A binder at this site on NifQ, a nitrogen fixation protein from Burkholderiaceae, faced a mixed chemical problem. Helices presented small nonpolar side chains close to arginines and aspartates, so covering the greasy surface also meant drawing water away from charged groups.

The target sequence was: MKDSKPVDASACAAGAETLRSLLSGAVDQRNPDARLFAVLVAARARRNELALLGLSHAQLTRLLARHFPALSGDVAAELAAPFIVRSLPPAHAKFVATLHALLMRDIGAAVAVDDADCVASIVAHGCLRGDHLWRDLGLDGRDAVAAMLDRYFPAVAARNVGQLRWKKFLAQEAAASLGLPPGPAPGCPGCEDFPVCFPPQR

The starting antibody Fv was: VH: EVQLLESGGGLVQPGGSLRLTCATSGFVFKKSSMSWVRQAPGKGLEWVSSYSPFGKGAYYADSVKGRFTISRDNSKSTLSLHMNSLRAEDSALYFCAKGPYDFVPPFELESWGQGTLVTVSS VL: DIQMTQSPSTLSASVGDRVTITCRASQSDDFELAWYQQKPGKAPKLLIYTAFILASGVPSRFSGSGSGTEFTLTISSLQPDDFATYYCQHYYDGIITFGQGTKVEIK

The predicted pose of the binder on its target:
């Protein structure tokens, strides 16, 4: 499958400028956590979707101060602007809360708790949307999701022994934690791989 | 210091097999992506195969799928490429290359060996 | 299958010249693009990753820009050490693709 969903040239340029500005404001451009957050933030910002990142404005502000203290200029102003978070439907809110709590049970030793909290929320909200999780998050492939989860939530990552698609796997883990049968994540029906993950007549 | 040393190249008949080995040191091998890249004489770079410590593990260029197998031995910090059903177009200098030590998200080949020459001819 | 096309294939330049090499991807994608320098008989050397970040130890006369389908490598003032072949490289979900290369030769 080579059919990526291309972002138009203007959005690509805006995303590149956001990423460049964030990393230029970082303590260390090569820090893996800072690079991850720069990618995750830029992916939502280029879509004008900061309200969907999964962080409150206060959490985003603290994350930016923690990883990008020298951030300035037009990108800093854009990211500082307040946004309105709409309430989720009850089933989506329950899914996010369940998955977030599950992920936070075993935080990787090399990461800060506040960073893990942000990653857990961003991942759980990503599972509400229809694209492949790695593409939705602005990552470069399924291995990037695997690496992120191994670093931040190693116990959960290690349980994907069957190498399931990540949204499918995370939905199964969330359902199991509630004693429920497996089913798709809320975003899975919108994913182009839905027929592969949930074939008809299973 | 990161070091990558390829070996196992040589002259082989079409249809034959070779095993290339990349001995590594100076980095955390088990957490690093590794790649094989080849370059035929006078030609450009061609990606052959990668091993990721995450996800599905092994990836292959279409030109080598089913014929080549990448593997690693974390205890010896070695990467291997098992090449079967070799063809004349597989003749090249084969480089071992290291991807990022840290997990995510860009993938670049930050350190390279000097290569081992594979010649497939009758 | 993402194809990477570099232009020009060969470039003649003098020391001190500004040199620009272009890499085009067949599909629009994020900024998973790297640039490499290779001298005859040597292994490639990483110059730039993430389209614009200089690798450790790379002189500041090198810079990268671009996004989507079009990326550039610029050498602001060519030095004798810069006569080499340059490759772009794209990464997408486990697949690495190189451009065909641009040879920078002395004029």
């Amino acid at each position: 499958m080579k059919d990526s969903k291309p972002v138009d040239a203007s959005a690509c340029a805006a995303g590149a400028e956001t990423l460049r500005s964030l990393l230029s404001g970082a303590v260390d451009q090569r820090n893996p956590d800072a690079r991850l957050f720069a990618v995750l933030v830029a992916a939502r910002a280029r879509r004008n979707e900061l309200a969907l990142l999964g962080l409150s404005h206060a959490q985003l502000t603290r994350l930016l101060a923690r990883h990008f203290p020298a951030l300035s200029g037009d990108v800093a102003a854009e990211l500082a602007a307040p946004f309105i978070v709409r309430s989720l439907p009850p089933a989506h809110a329950k899914f996010v809360a369940t998955l977030h709590a599950l992920l936070m049970r075993d935080i990787g030793a090399a990461v800060a708790v506040d960073d893990a909290d942000c990653v857990a929320s961003i991942v759980a909200h990503g599972c509400l949307r229809g694209d492949h999780l790695w593409r939705d998050l602005g990552l470069d492939g399924r291995d990037a999701v695997a690496a992120m989860l191994d670093r931040y939530f190693p116990a959960v990552a290690a349980r994907n022994v069957g190498q399931l698609r990540w949204k499918k796997f995370l939905a199964q883990e969330a359902a199991a934690s509630l004693g429920l049968p497996p089913g798709p994540a809320p975003g899975c029906p919108g994913c182009e791989d839905f027929p592969v993950c949930f074939p008809p007549q299973r | 210091e990161v070091q990558l040393l390829e070996s196992g190249g040589g002259l082989v008949q079409p249809g034959g097999s070779l095993r290339l080995t990349c001995a590594t040191s100076g980095f955390v091998f088990k957490k690093s992506s590794m790649s094989w890249v080849r370059q035929a004489p006078g030609k450009g770079l061609e990606w052959v195969s990668s091993y990721s410590p995450f996800g599905k593990g092994a990836y292959y260029a279409d030109s080598v799928k089913g014929r080549f197998t990448i593997s690693r031995d974390n205890s010896k910090s070695t990467l291997s490429l098992h090449m079967n059903s070799l063809r004349a177009e597989d003749s090249a200098l084969y480089f071992c290359a290291k991807g990022p030590y840290d997990f995510v998200p860009p993938f670049e080949l930050e350190s390279w060996g000097q290569g081992t020459l594979v010649t497939v001819s009758s | 299958d993402i194809q990477m096309t570099q232009s020009p294939s060969t470039l003649s330049a003098s020391v001190g010249d500004r040199v620009t090499i272009t890499c085009r991807a067949s599909q629009s994608d994020d900024f998973e693009l790297a640039w490499y320098q290779q001298k005859p008989g040597k292994a490639p050397k990483l110059l730039i990753y993430t389209a614009f970040i200089l690798a450790s130890g790379v002189p500041s006369r090198f810079s990268g820009s671009g996004s989507g389908t079009e990326f550039t490598l610029t050498i602001s003032s060519l030095q004798p050490d810069d006569f080499a072949t340059y490759y772009c490289q794209h990464y997408y979900d486990g697949i690495i693709t190189f451009g065909q290369g641009t040879k920078v030769e002395i004029k």

All structures and outcomes here were computed, and no experiment supported these judgments of interface quality. Antibody residues are marked HC (heavy chain) or LC (light chain) and numbered sequentially along each chain; unmarked residues belong to NifQ. Each candidate was built from, and compared with, the best design so far, called the working design.

The first candidate, with isoleucine in place of LC Asp29 and lysine in place of LC Leu54, was predicted to bind worse and was dropped. Both positions had only grazed the target. Elsewhere, LC Tyr92 lost its hydrogen bond to Arg135 and LC Asp93 its salt bridge to Arg142, suggesting an indirect cost.

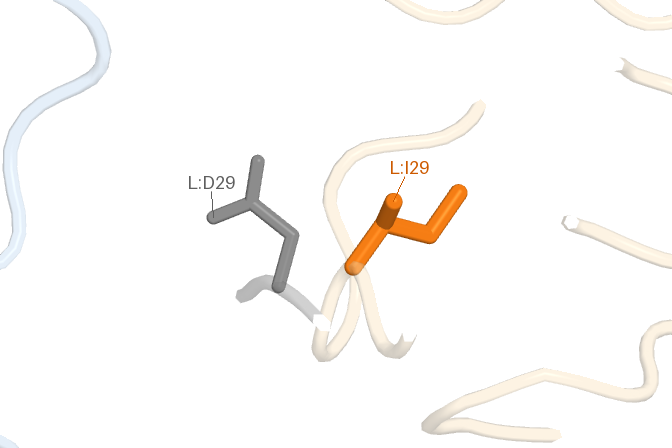
Isoleucine in place of LC Asp29, with the old side chain gray and the new orange; target residues, blue in close-ups, were too distant to draw. Here and below, any dashes link polar atoms that lie close in one sampled model; only those that persist from model to model count as bonds in the text.

Lysine in place of HC Tyr59, together with tryptophan in place of LC Ser28, scored far below the working design. The tyrosine had packed against Asp143 and hydrogen-bonded to it, while the serine had brushed Val7 and Cys12. The candidate could not be placed reliably on NifQ, so no new contacts explained the result, and it was discarded.

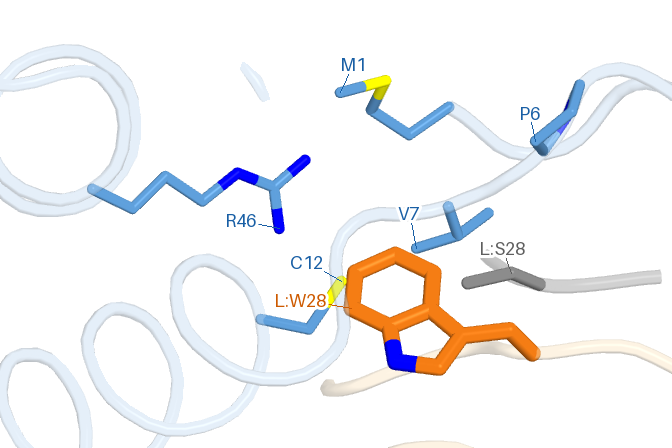
Tryptophan in place of LC Ser28, with target Val7, Cys12 and Arg46.

Glutamate in place of LC Tyr92 was computed to be favorable and was kept. The tyrosine had rested against Trp134 and hydrogen-bonded to Arg135. Glutamate preserved the packing and formed a salt bridge with Lys2, so an acid probably suited this positively charged neighborhood. Farther away, Arg30 gained a salt bridge with HC Glu108 and packing from LC Tyr49.

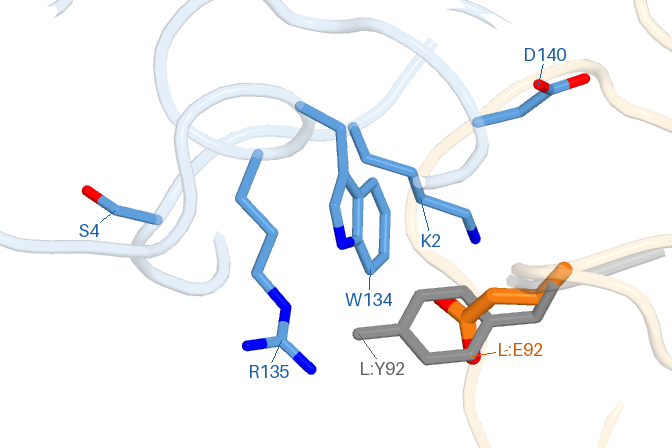
Glutamate in place of LC Tyr92, with target Lys2, Trp134 and Arg135.

A candidate combining asparagine in place of HC Phe54, glycine in place of HC Phe103 and isoleucine in place of LC Asp29 was predicted to bind far worse and was set aside. HC Phe54 had covered Ala146, Ala147 and Asp150, and HC Phe103 had covered Leu36, Ala147, Met148 and Arg151. In this working design, LC Asp29 also paired with Arg46. Removing both rings from one helical face may have been costly, but no trustworthy pose emerged to confirm this.

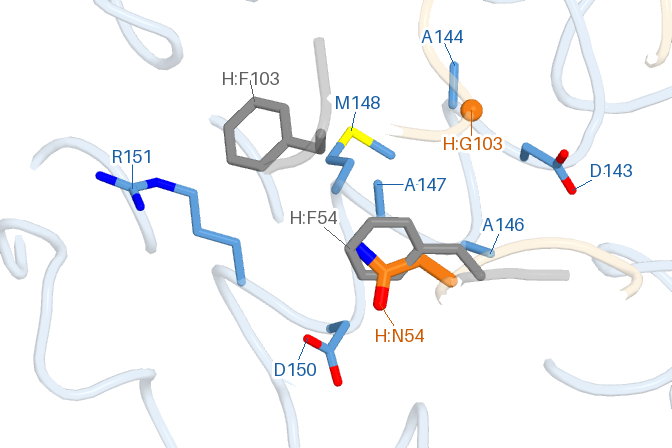
Glycine in place of HC Phe103 and asparagine in place of HC Phe54, laid onto the earlier design's pose near target Ala146, Ala147 and Met148.

Leucine in place of HC Asp102, isoleucine in place of LC Ala51 and lysine in place of LC Tyr91 were together predicted to stabilize the complex, and all were carried forward. The leucine traded a salt bridge with Arg151 for packing against that residue and Pro32. The lysine lay against Asp140, as tyrosine had, and added a salt bridge. LC position 51 made no steady contact before or after, while LC Phe31 left Ala16 and gained Val39, Ala42 and Ala43. Charge pairing and nonpolar burial could both have contributed.

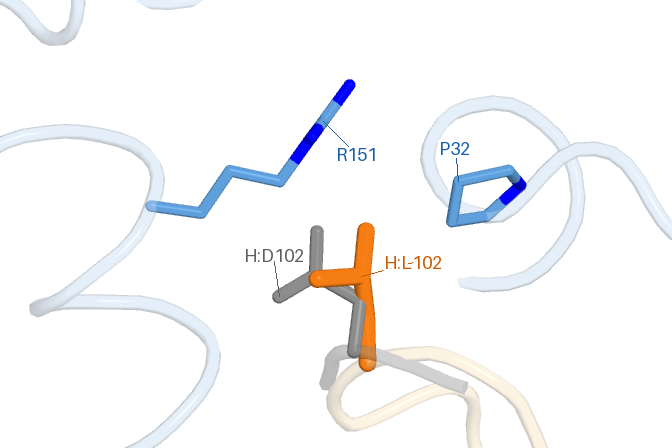
Leucine in place of HC Asp102, with target Pro32 and Arg151.

With isoleucine in place of LC Asp29 and glutamate in place of LC Ile53, the next candidate scored above the working design and replaced it. LC position 29 had no stable contact in either form. The glutamate exchanged packing against Leu23 for a salt bridge with Arg35, a plausible source of the gain, although it was not tested alone. Backbone hydrogen bonds also appeared from HC Lys56 to Asp143 and from HC Pro105 to Arg35, and the acids LC Glu32 and Asp140 no longer held their charges close together.

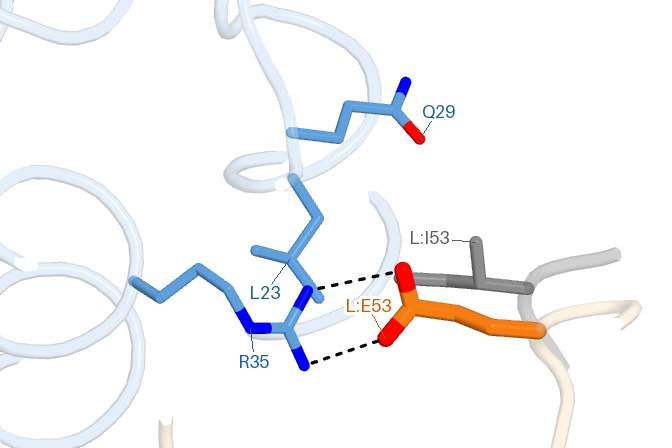
Glutamate in place of LC Ile53, with target Leu23, Gln29 and Arg35.

Asparagine in place of HC Phe54, glutamate in place of HC Phe103 and histidine in place of LC Lys91 were computed to be unfavorable as a set and were not retained. The asparagine scarcely reached the helix, and the glutamate replaced broad packing with a salt bridge to Arg151. Histidine offered Asp140 a hydrogen bond instead of a salt bridge, and several HC contacts with Asp143 disappeared. The new ion pair apparently could not offset these losses.

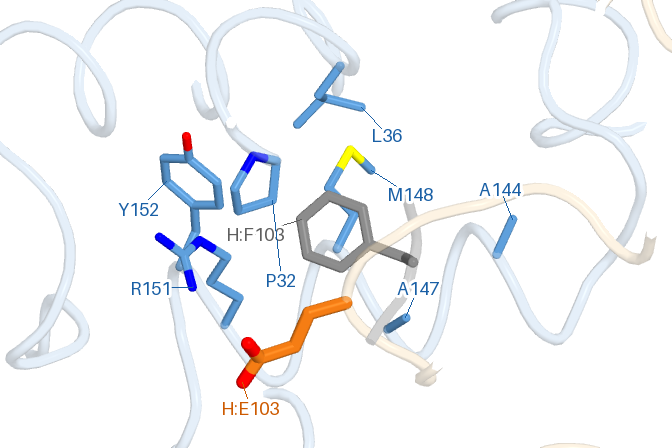
Glutamate in place of HC Phe103, with target Leu36, Ala147, Met148 and Arg151.

Tried together, aspartate in place of HC Tyr59, tryptophan in place of HC Phe103 and asparagine in place of LC Asp30 scored about level with the working design, which stood. The aspartate put a like charge beside Asp143 where there had been a hydrogen bond, and the larger ring packed only against Ala147. The asparagine, at a previously marginal position, hydrogen-bonded to Arg46 and the Arg135 backbone, perhaps compensating.

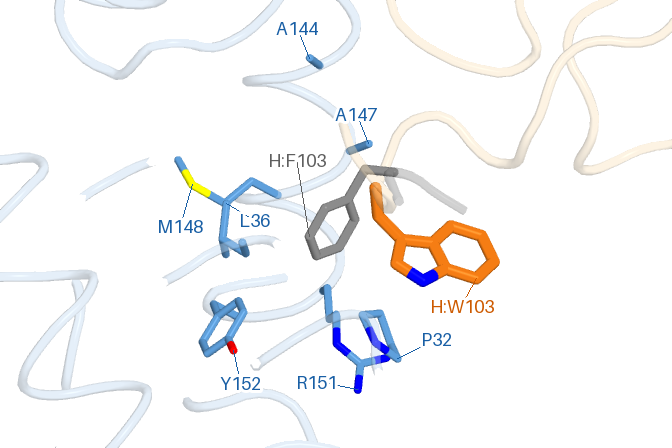
Tryptophan in place of HC Phe103, with target Leu36, Ala147 and Arg151.

Methionine in place of HC Phe103, serine in place of LC Asp30 and histidine in place of LC Phe31 left predicted binding about the same and were not adopted. Methionine lay against Asp143 and Ala147, serine remained peripheral, and histidine kept Leu19 and Val39 from the phenylalanine's wider patch. HC Lys56 gained a backbone hydrogen bond to Gln163, but the contacts did not clearly explain why reduced packing was tolerated.

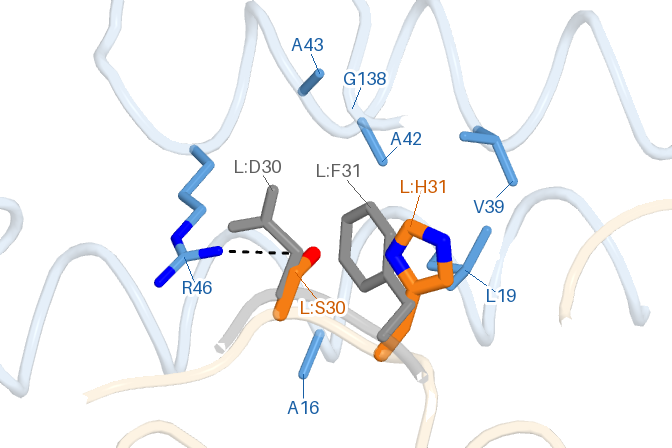
Histidine in place of LC Phe31 and serine in place of LC Asp30, with target Leu19, Val39 and Arg46.

Another candidate carried aspartate in place of HC Phe103, glycine in place of HC Phe107 and aspartate in place of HC Glu110, and was computed to be roughly neutral. The HC Phe103 packing gave way to a like charge near Asp143, HC position 110 lost its salt bridge to Arg30, and HC position 107 still only skimmed Asp140. New packing of HC Leu102 against Pro32 and HC Pro105 against Leu139 seemed at most a partial explanation. The working design stayed.

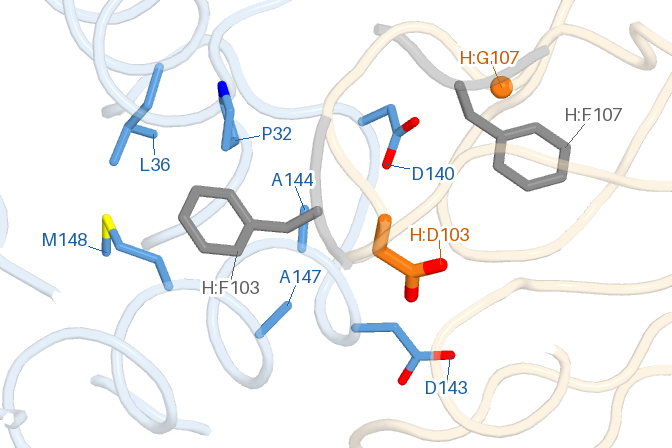
Aspartate in place of HC Phe103 and glycine in place of HC Phe107, with target Asp140, Asp143 and Ala147.

Glutamine in place of LC Glu32 made no clear difference to predicted binding and was not kept. The amide retained packing against Asp140 and hydrogen-bonded to the Gly138 backbone. Since the close approach of like charges had already gone, there may have been little repulsion left to relieve.

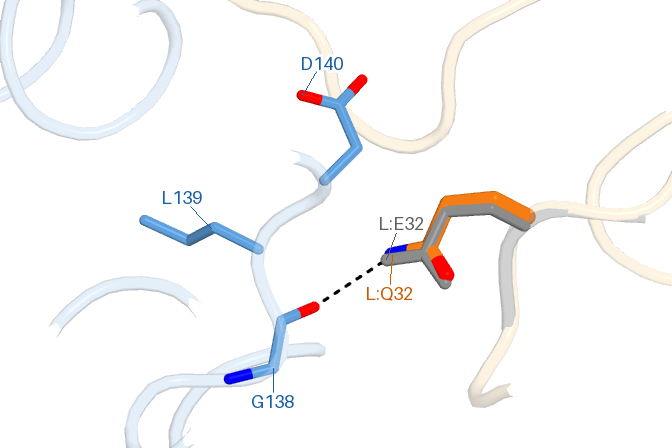
Glutamine in place of LC Glu32, with target Gly138, Leu139 and Asp140.

Asparagine in place of HC Tyr59, paired with leucine in place of LC Gly94, scored on a par with the working design and did not displace it. Asp143 lost its contacts with HC positions 52, 56 and 59. However, the leucine packed against Arg142 and Asp143, which glycine had not reached, and LC Lys91 gained a salt bridge to Asp143. The LC seemed to take over what the HC released.

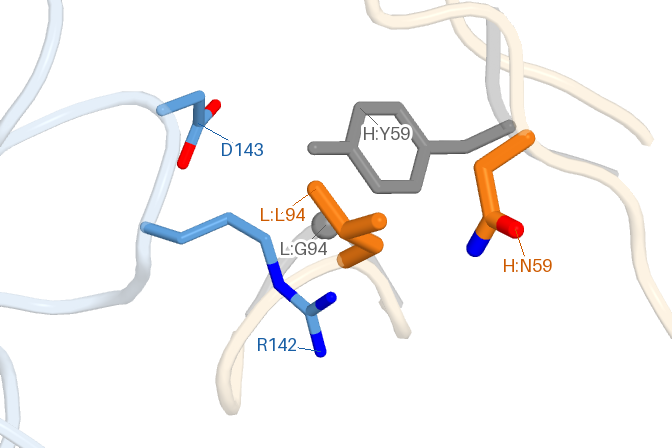
Leucine in place of LC Gly94 and asparagine in place of HC Tyr59, with target Arg142 and Asp143.

The combination of arginine in place of HC Phe107, valine in place of LC Phe31 and histidine in place of LC Lys91 was predicted to destabilize the complex and was rejected. Arginine turned a glancing contact into salt bridges with Asp140 and Asp143. Yet the small valine reached only Ala16 and Leu19, histidine reduced the lysine's salt bridge to a hydrogen bond, and HC Lys56 and HC Tyr59 let go of Asp143. These losses probably outweighed the added charge pairing.

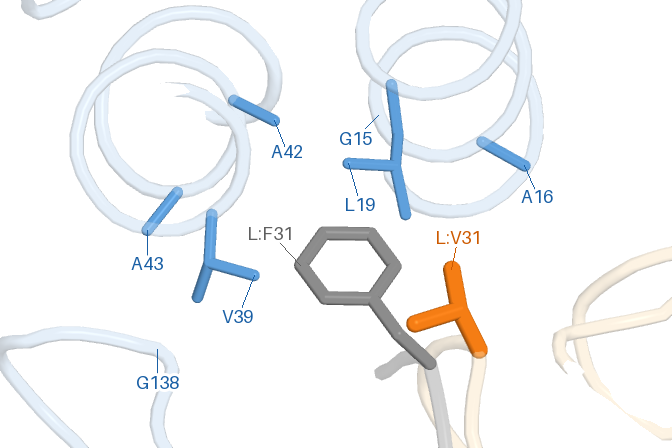
Valine in place of LC Phe31, with target Ala16, Leu19, Val39 and Ala43.

With asparagine in place of HC Phe54 as its only substitution, a candidate was predicted to bind about as well as the working design, which remained. Asparagine kept the packing against Ala146 and Ala147 but lost Asp150, and the LC Glu32 charge again approached Asp140. The earlier setbacks involving this substitution therefore probably depended on its companions.

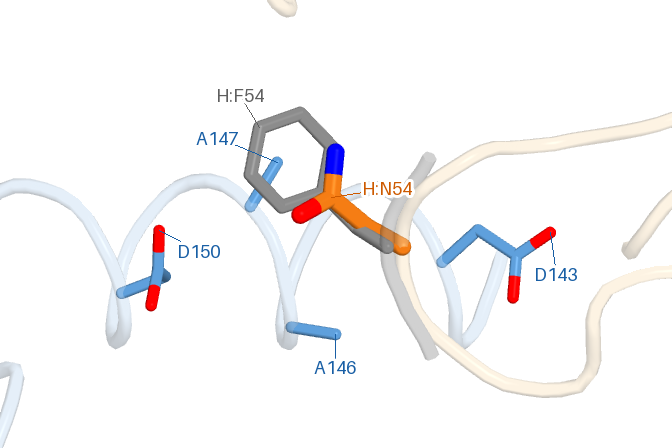
Asparagine in place of HC Phe54, with target Ala146, Ala147 and Asp150.

The best design overall carried HC Leu102 with LC Ile29, LC Ile51, LC Glu53, LC Lys91 and LC Glu92. It was predicted to bind far better than the start, with a confidently modelled interface.

Its sequence was: VH: EVQLLESGGGLVQPGGSLRLTCATSGFVFKKSSMSWVRQAPGKGLEWVSSYSPFGKGAYYADSVKGRFTISRDNSKSTLSLHMNSLRAEDSALYFCAKGPYLFVPPFELESWGQGTLVTVSS VL: DIQMTQSPSTLSASVGDRVTITCRASQSIDFELAWYQQKPGKAPKLLIYTIFELASGVPSRFSGSGSGTEFTLTISSLQPDDFATYYCQHKEDGIITFGQGTKVEIK

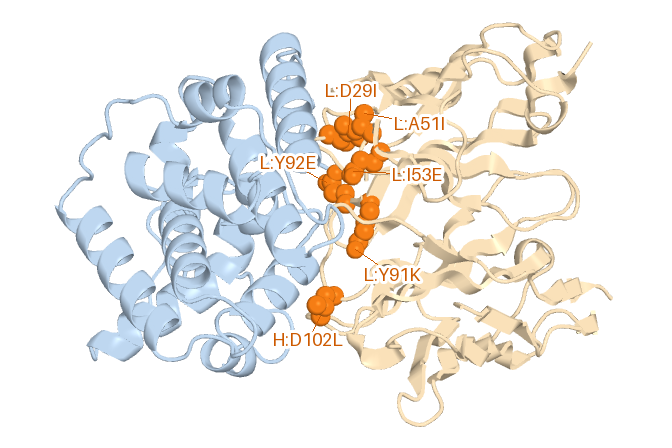
The whole final complex, with NifQ pale blue, the antibody pale orange and side chains differing from the start as orange spheres.

The predictions favored LC charges matched to their local partners. These were glutamate at LC 92 beside Trp134, paired in the final model with Arg135, lysine at LC 91 against Asp140, and glutamate at LC 53 against Arg35. Only the first was isolated as a gain. The unchanged LC Asp93 held Arg142, while HC Glu108 and HC Glu110 met Arg30.

The favored design also covered the nonpolar helical faces, with LC Phe31 and LC Phe52 around Leu19 and HC Phe103 over Leu36, Ala147 and Met148, and it offered Asp143 hydroxyl groups from HC Ser52 and HC Tyr59. Several positions had latitude: HC 54 accepted asparagine, and, in combinations, LC 31 accepted histidine, HC 59 aspartate or asparagine, and HC 103 tryptophan, methionine or even aspartate. The predictions disfavored combinations that removed the rings at HC 54 and HC 103 together, put histidine at LC 91, shrank LC 31 to valine, or joined lysine at HC 59 with tryptophan at LC 28. They favored new salt bridges where the surrounding packing and hydrogen bonds largely survived.